# Mutating a nanobody against a WG repeat-containing protein

The target was a WG repeat-containing protein from Bacteroidales, possibly just one domain of it.

Target sequence: MDSTNWVFVDKEMNIISEEYEDVQPFNEGYAAVKKNNLWGYIDTTFQVKISYKYDQCSSFKNGLASFEIRGGKSLIIEGYINKKGEVVWQKEYSNWQ

Starting nanobody, numbered sequentially along the chain: QVQLVESGGGVVQAGGSLRLSCAASGSTLSSYYVAWYRQAPGNVRRLVAAISSSGSTINYEDSVRGRFTISRDNAENTVSLQMNSLKPEDTAIYYCNVLRRQGGGGAYKRSWGQGTQVTVSS

Co-folded model of the target and the binder:
Amino acid sequence: MDSTNWVFVDKEMNIISEEYEDVQPFNEGYAAVKKNNLWGYIDTTFQVKISYKYDQCSSFKNGLASFEIRGGKSLIIEGYINKKGEVVWQKEYSNWQ
Amino acid sequence: QVQLVESGGGVVQAGGSLRLSCAASGSTLSSYYVAWYRQAPGNVRRLVAAISSSGSTINYEDSVRGRFTISRDNAENTVSLQMNSLKPEDTAIYYCNVLRRQGGGGAYKRSWGQGTQVTVSS
């Protein structure tokens, strides 16, 4: 069985997207979708607008979405992106456990 | 999570008929979009027939239209595929598939049954 099991459908229940490992609802014209264990964002035509690179992320609200990137054992980067995928703010810290 | 069990497969001569059934446990099928897919040896799974939750929208693959009929029986919590005028090219494992809505925004989650073998001999 395939690990990807989320799809989007139209009002007539035709499958109109590829399969994703996980999804979040559309908000502000974007939906977060997960492939190969990383999140990115698609628009309402199901085109990838922000590439798959986040370990965690939120839906867009007021033009911003939060993200988290884990860089190896102890590195965590978290912050916010705009709808172009540009980082507006981020911080980096270490997790020594 | 819904569990699906297919039944009714078997071996039949070309021109014959079979009726496949998909039964669900853990949830009712009346709220789901249900489809039959088939997978011939060496090929990907392909849609055969689908029926909406209300029963009002039914789709068939061109090669089976007029020969296969999908129907639902909400009282028995089943969906069936009546297969008539069977041909050797209908030989495949037939899978029941449901789409279940999870949240808003048009996103649906798939669940698959185990499959039932249909073999049509010439």

Every structure and binding outcome here was computed, and none was measured.

## Trial 1: R110G

Arg110, in the nanobody's CDR3 loop, made a backbone hydrogen bond with the target's Asn5 and a salt bridge with its Glu19. Replacing it with glycine lowered predicted affinity, so the starting design remained the incumbent, the best design so far. The mutant could not be placed reliably on the target. Glycine offers no side chain and loosens the backbone, and either could have mattered.

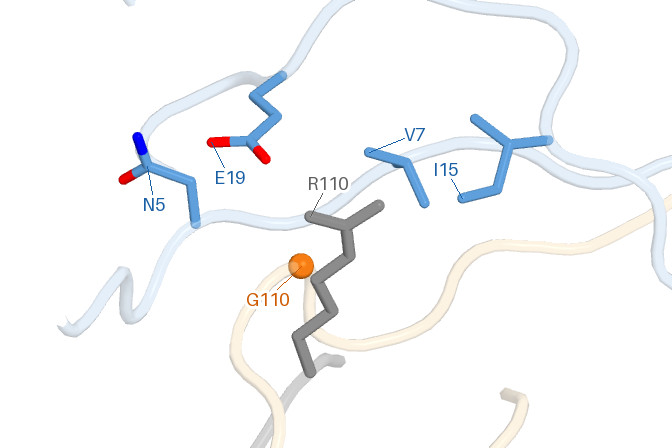
R110G beside Asn5, Val7, Ile15 and Glu19, with the old side chain in gray, the new one in orange and target residues in blue. Only one of the repeated predictions is pictured each time, with dashes for its possible hydrogen bonds; the text goes by what most predictions agree on, which may be fewer bonds.

## Trial 2: G105F

Gly105 in CDR3 only grazed the target's Phe8 and Phe26. With phenylalanine here, the modelled interaction was about as strong as before, and the mutation was not kept. The new ring rested against the target's Pro25, but an extra contact evidently need not bring a gain.

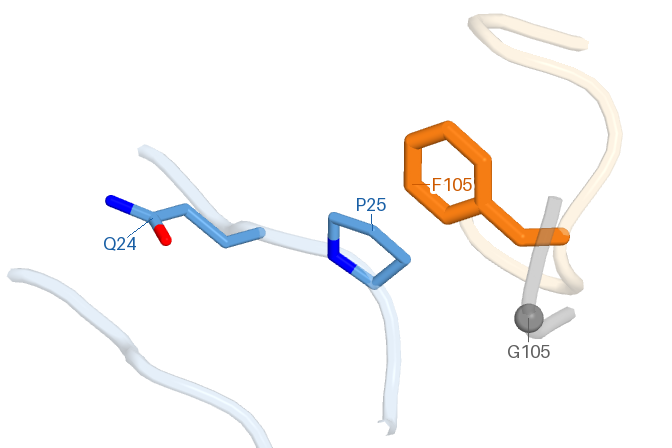
G105F near the target's Gln24 and Pro25.

## Trial 3: G106D

Next along CDR3, Gly106 shared a backbone hydrogen bond with the target's Val9. Aspartate left predicted affinity essentially unchanged, and the incumbent stayed. Asp106 lost that bond and only brushed the target's Val7, Phe8 and Val9, which suggests the bond was dispensable.

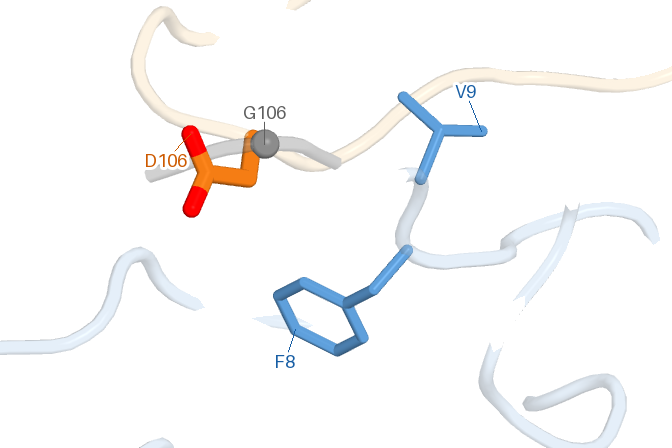
G106D with the target's Phe8 and Val9.

## Trial 4: L99I

Leu99 in CDR3 lay against the target's Met13. Swapping it for its isomer isoleucine was predicted to weaken binding, and leucine was retained. No dependable pose emerged. Both residues are hydrophobic, but isoleucine branches closer to the backbone, so shape was the likely problem.

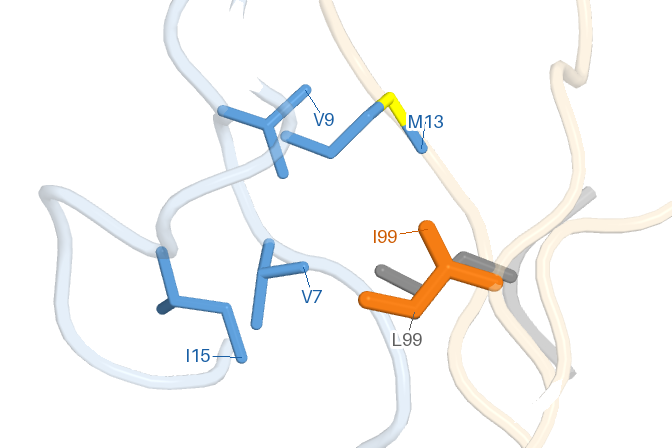
L99I among the target's Val7, Val9, Met13 and Ile15.

## Trial 5: Y33V

Tyr33 in CDR1 also leaned on the target's Met13. When it became valine, the modelled interaction got weaker and the mutation was dropped. The mutant's position on the target was uncertain, but valine may have been too short to meet the methionine properly.

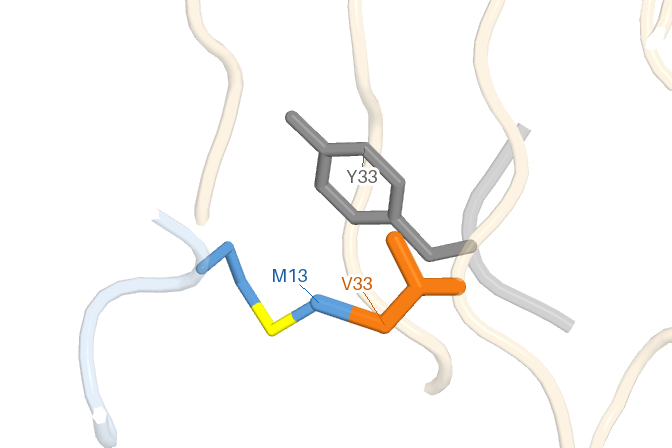
Y33V next to the target's Met13.

## Trial 6: R110P

This trial put proline in place of Arg110, the CDR3 partner of the target's Asn5 and Glu19. Predicted affinity fell, leaving the incumbent in place, and the complex had no trustworthy arrangement. Proline lacks a backbone NH and restricts the chain's geometry, which probably suited it poorly to pairing with the target's strand at Asn5.

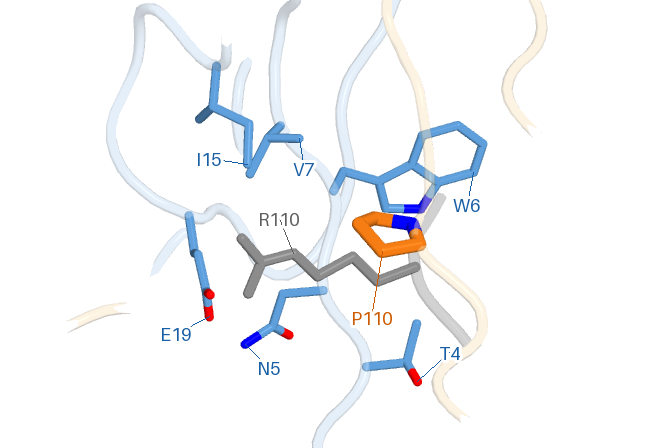
R110P alongside target residues including Asn5, Val7 and Glu19.

## Trial 7: Y33I

Tyr33, the CDR1 ring against the target's Met13, was changed to isoleucine. Predicted affinity rose sharply, and this became the incumbent. Ile33 kept the Met13 contact, and the nanobody's Thr57 in CDR2 now reached Met13 too. Isoleucine is longer than valine and more compact than tyrosine, so it plausibly held the methionine while letting CDR2 come closer.

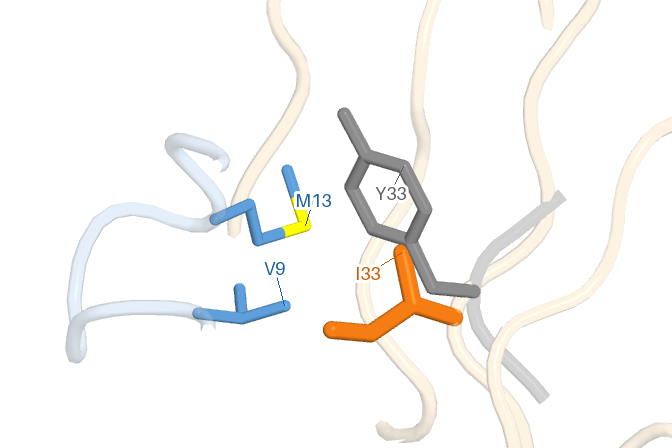
Y33I with the target's Val9 and Met13.

## Trial 8: G106L/Y108E

Two CDR3 residues changed together. Gly106, hydrogen-bonded to the backbone of the target's Val9, became leucine. Tyr108, which bonded backbone to backbone with the target's Val7 and covered Val9, became glutamate. The pair was predicted to weaken binding greatly and was discarded. No reliable pose was found. A charge beside nonpolar Val9 could have been costly, as could bulk at 106, but the trial did not separate the two.

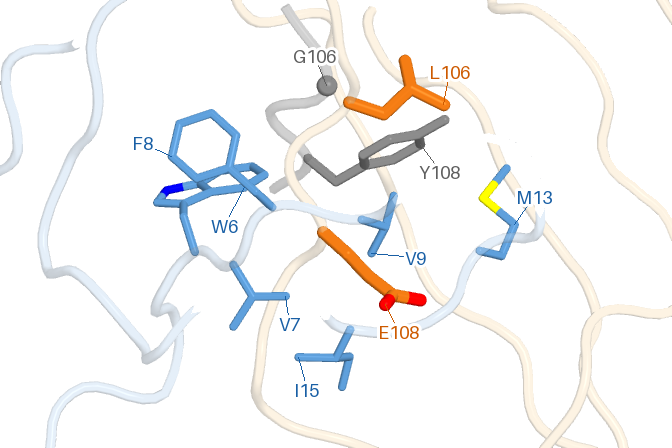
G106L/Y108E near target residues including Val7, Phe8 and Val9.

## Trial 9: G106A

Gly106, with its backbone bond to the target's Val9, was next changed alone to alanine. The modelled interaction held roughly steady, so glycine stayed. Ala106 preserved the hydrogen bond. Together with the aspartate result, this suggested that the position tolerated a modest side chain without profiting from it.

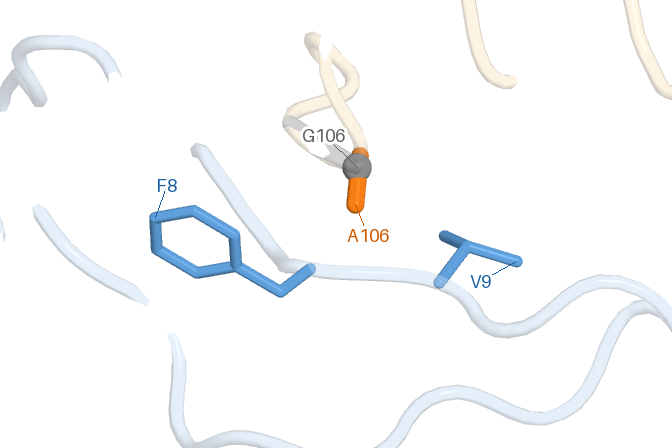
G106A beside the target's Phe8 and Val9.

## Trial 10: K109W

Lys109 in CDR3 ran along the target's Asn5 and Trp6. Tryptophan in its place made predicted affinity fall steeply, and lysine was kept. The mutant had no convincing docked position. A slim, flexible lysine can lay its carbon chain against an aromatic ring, whereas a rigid indole may not have fitted. Losing the positive charge could also have hurt.

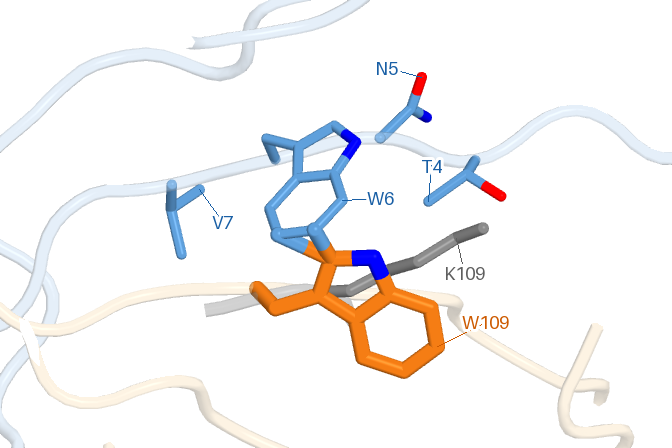
K109W with the target's Thr4, Asn5, Trp6 and Val7.

## Trial 11: Q102R

Gln102 in CDR3 sat against the target's Trp6. Mutation to arginine was predicted to strengthen binding and gave a new incumbent. Arg102 still touched Trp6, and it added a salt bridge with the target's Asp22 and a hydrogen bond to the backbone of Val23. Its length and charged tip apparently let it serve both the aromatic ring and the polar groups beyond.

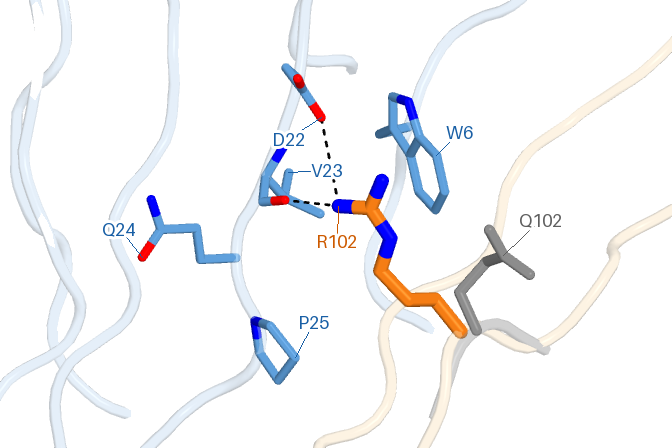
Q102R near target residues including Trp6, Asp22 and Val23.

## Trial 12: Y108R

Tyr108, paired with the backbone of the target's Val7 and resting on Val9, was mutated alone to arginine. The modelled interaction became much weaker, and tyrosine stayed. The pose could not be pinned down. Both charged replacements at 108 had now appeared in poorly ranked designs, consistent with Val9 favoring an uncharged, ring-like partner.

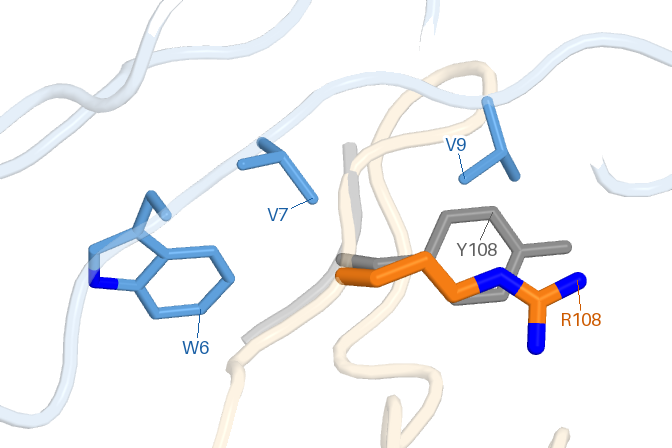
Y108R beside the target's Trp6, Val7 and Val9.

## Trial 13: R102L

The incumbent's Arg102 touched the target's Trp6, Asp22 and Val23. With leucine there, predicted affinity fell, so arginine remained. Leu102 contacted Trp6 and Pro25 but could form neither the salt bridge nor the hydrogen bond. Extra nonpolar contact seemingly did not make up for those polar links.

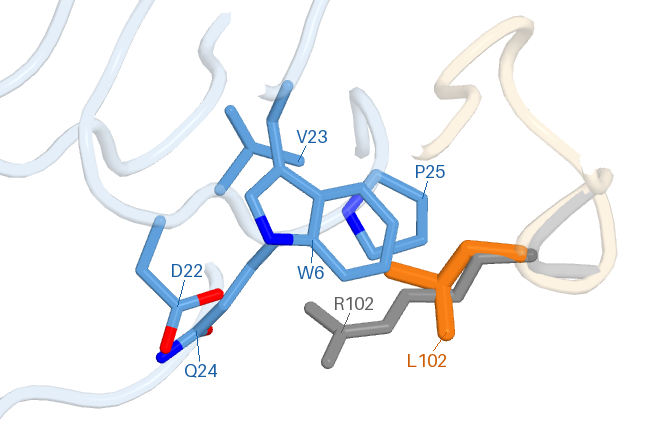
R102L near target residues including Trp6, Asp22, Val23 and Pro25.

## Trial 14: S52Y/R102W

Ser52 in CDR2, which only skimmed the target's Met13, became tyrosine, while Arg102, the partner of the target's Trp6, Asp22 and Val23, became tryptophan. Predicted affinity dropped a long way, and neither mutation was carried forward. No credible pose resulted. Tryptophan cannot form the Asp22 salt bridge, and tyrosine may have crowded Met13, but their separate effects were unknown.

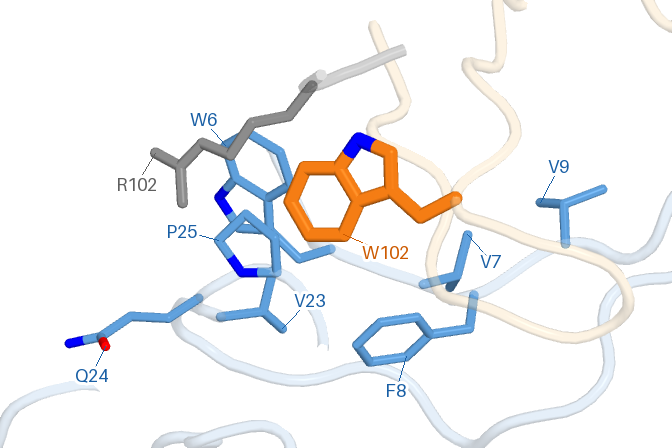
R102W, with the variant laid onto the earlier design's pose, near target residues including Trp6, Phe8 and Val23.

## Trial 15: I33W

Ile33, the CDR1 contact with the target's Met13, was enlarged to tryptophan. This was predicted to weaken binding severely, and isoleucine stayed. The mutant's placement was unreliable. With valine, tyrosine and tryptophan all behind isoleucine, the site appeared to favor a mid-sized aliphatic side chain.

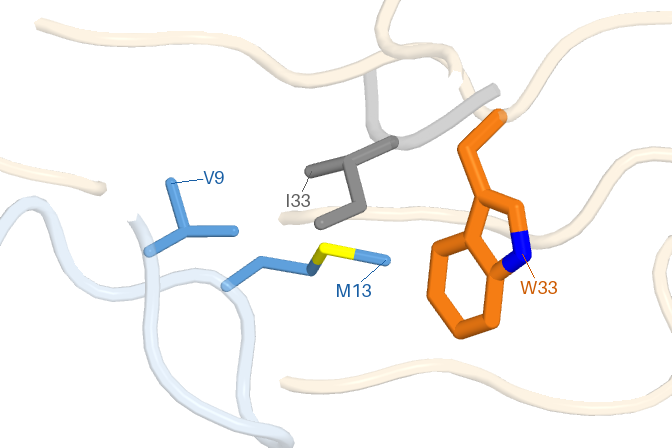
I33W next to the target's Val9 and Met13.

## Trial 16: K109F

Lys109, which in this incumbent lay along the target's Thr4 and Trp6, was replaced by phenylalanine. The modelled interaction got far weaker, so the incumbent stood. No binding mode could be assigned with confidence. As with tryptophan, the cause may have been the rigid ring, the lost charge or both.

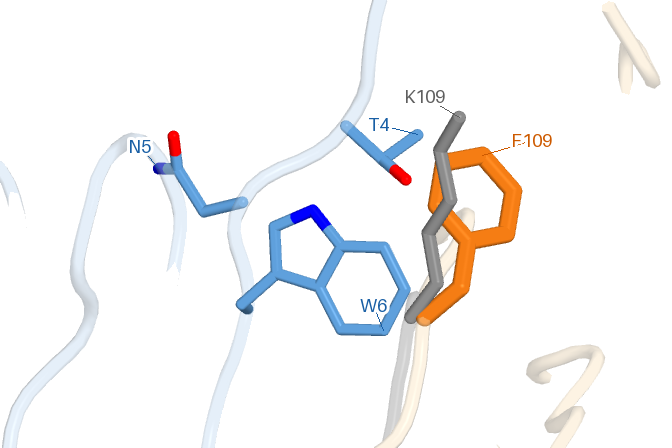
K109F with the target's Thr4, Asn5 and Trp6.

## Trial 17: A107I

Ala107 in CDR3 touched the target's Phe8. Changing it to isoleucine raised predicted affinity, and the mutant took over as incumbent. Ile107 reached the target's Trp6, Phe8, Val23, Gln24 and Pro25, probably filling a largely hydrophobic hollow that alanine had left open. Nearby, the nanobody's Leu99 gained contact with the target's Ile15, and Lys109 shifted from the target's Thr4 to Asn5.

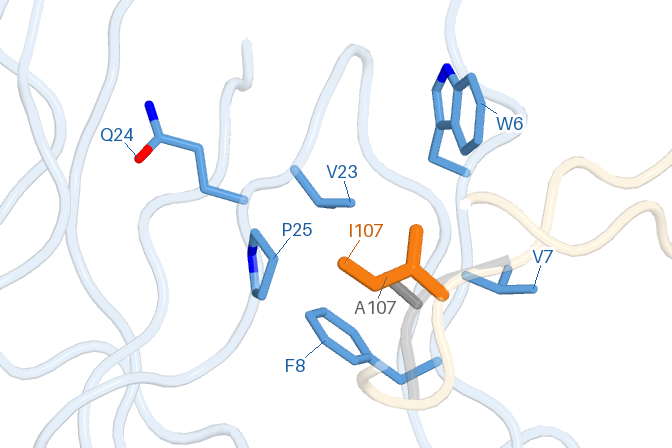
A107I among target residues including Trp6, Phe8, Val23, Gln24 and Pro25.

## Trial 18: I51V/R110T

Ile51 in CDR2, in marginal contact with the target's Met13, became valine. Arg110, with its backbone bond to the target's Asn5 and salt bridge to Glu19, became threonine. The modelled interaction got stronger, and both mutations were kept.

Val51 still only grazed Met13. Thr110 gave up the salt bridge but retained the backbone bond and nestled against the target's Asn5, Val7 and Glu19, while the nanobody's framework Trp112 gained a hydrogen bond to Glu19. Unlike glycine and proline, threonine favors strand geometry, which may have helped, though neither mutation was tried alone.

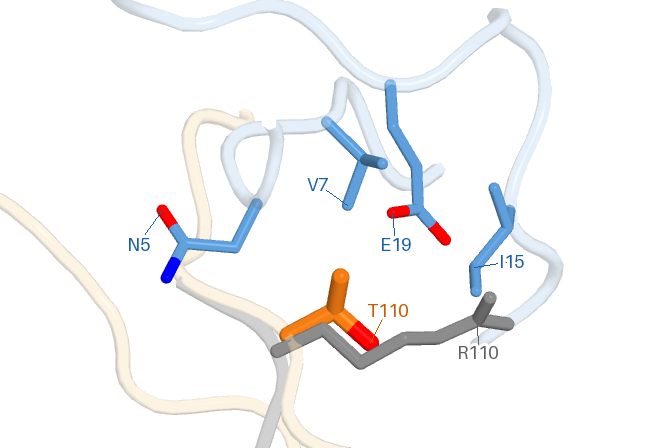
R110T beside the target's Asn5, Val7, Ile15 and Glu19.

## The final design

The best design overall carried Y33I/I51V/Q102R/A107I/R110T. Its predicted affinity was far above that of the starting nanobody, and its interface was modelled with confidence.

Final sequence: QVQLVESGGGVVQAGGSLRLSCAASGSTLSSYIVAWYRQAPGNVRRLVAAVSSSGSTINYEDSVRGRFTISRDNAENTVSLQMNSLKPEDTAIYYCNVLRRRGGGGIYKTSWGQGTQVTVSS

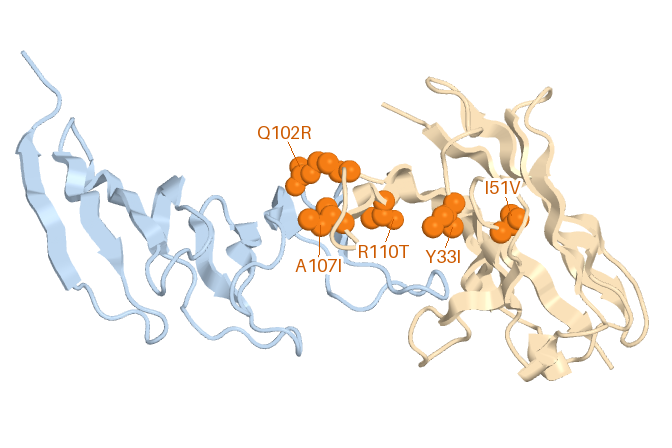
The whole final complex, with the target in pale blue, the nanobody in pale orange and side chains that differ from the start as orange spheres.

## What this target wants from a binder

The predictions favor a CDR3 that pairs its backbone with the target's Asn5 to Val9 stretch, chiefly through nanobody positions 108 and 110. Along it, they favor isoleucine at 107 to fill the space by the target's Trp6 and Phe8, tyrosine at 108 over Val9, and lysine at 109 beside Trp6. Threonine suited 110, at least alongside Val51, with the nanobody's Trp112 bonding to the target's Glu19. Arginine was preferred at 102, where it reached the target's Asp22 and Val23.

Around the target's Met13 and Ile15, the predictions favor hydrophobic side chains of a particular shape: isoleucine at nanobody position 33 and leucine at 99. In the final model, the nanobody's Ala50 and Thr57 also lined Met13, and its Asn59 bonded to the backbone of the target's Glu12.

The predictions argue against aromatic rings or valine at 33, isoleucine at 99, leucine at 102, charge at 108, aromatic rings at 109, and glycine or proline at 110. Single mutations at 105 and 106 made little predicted difference.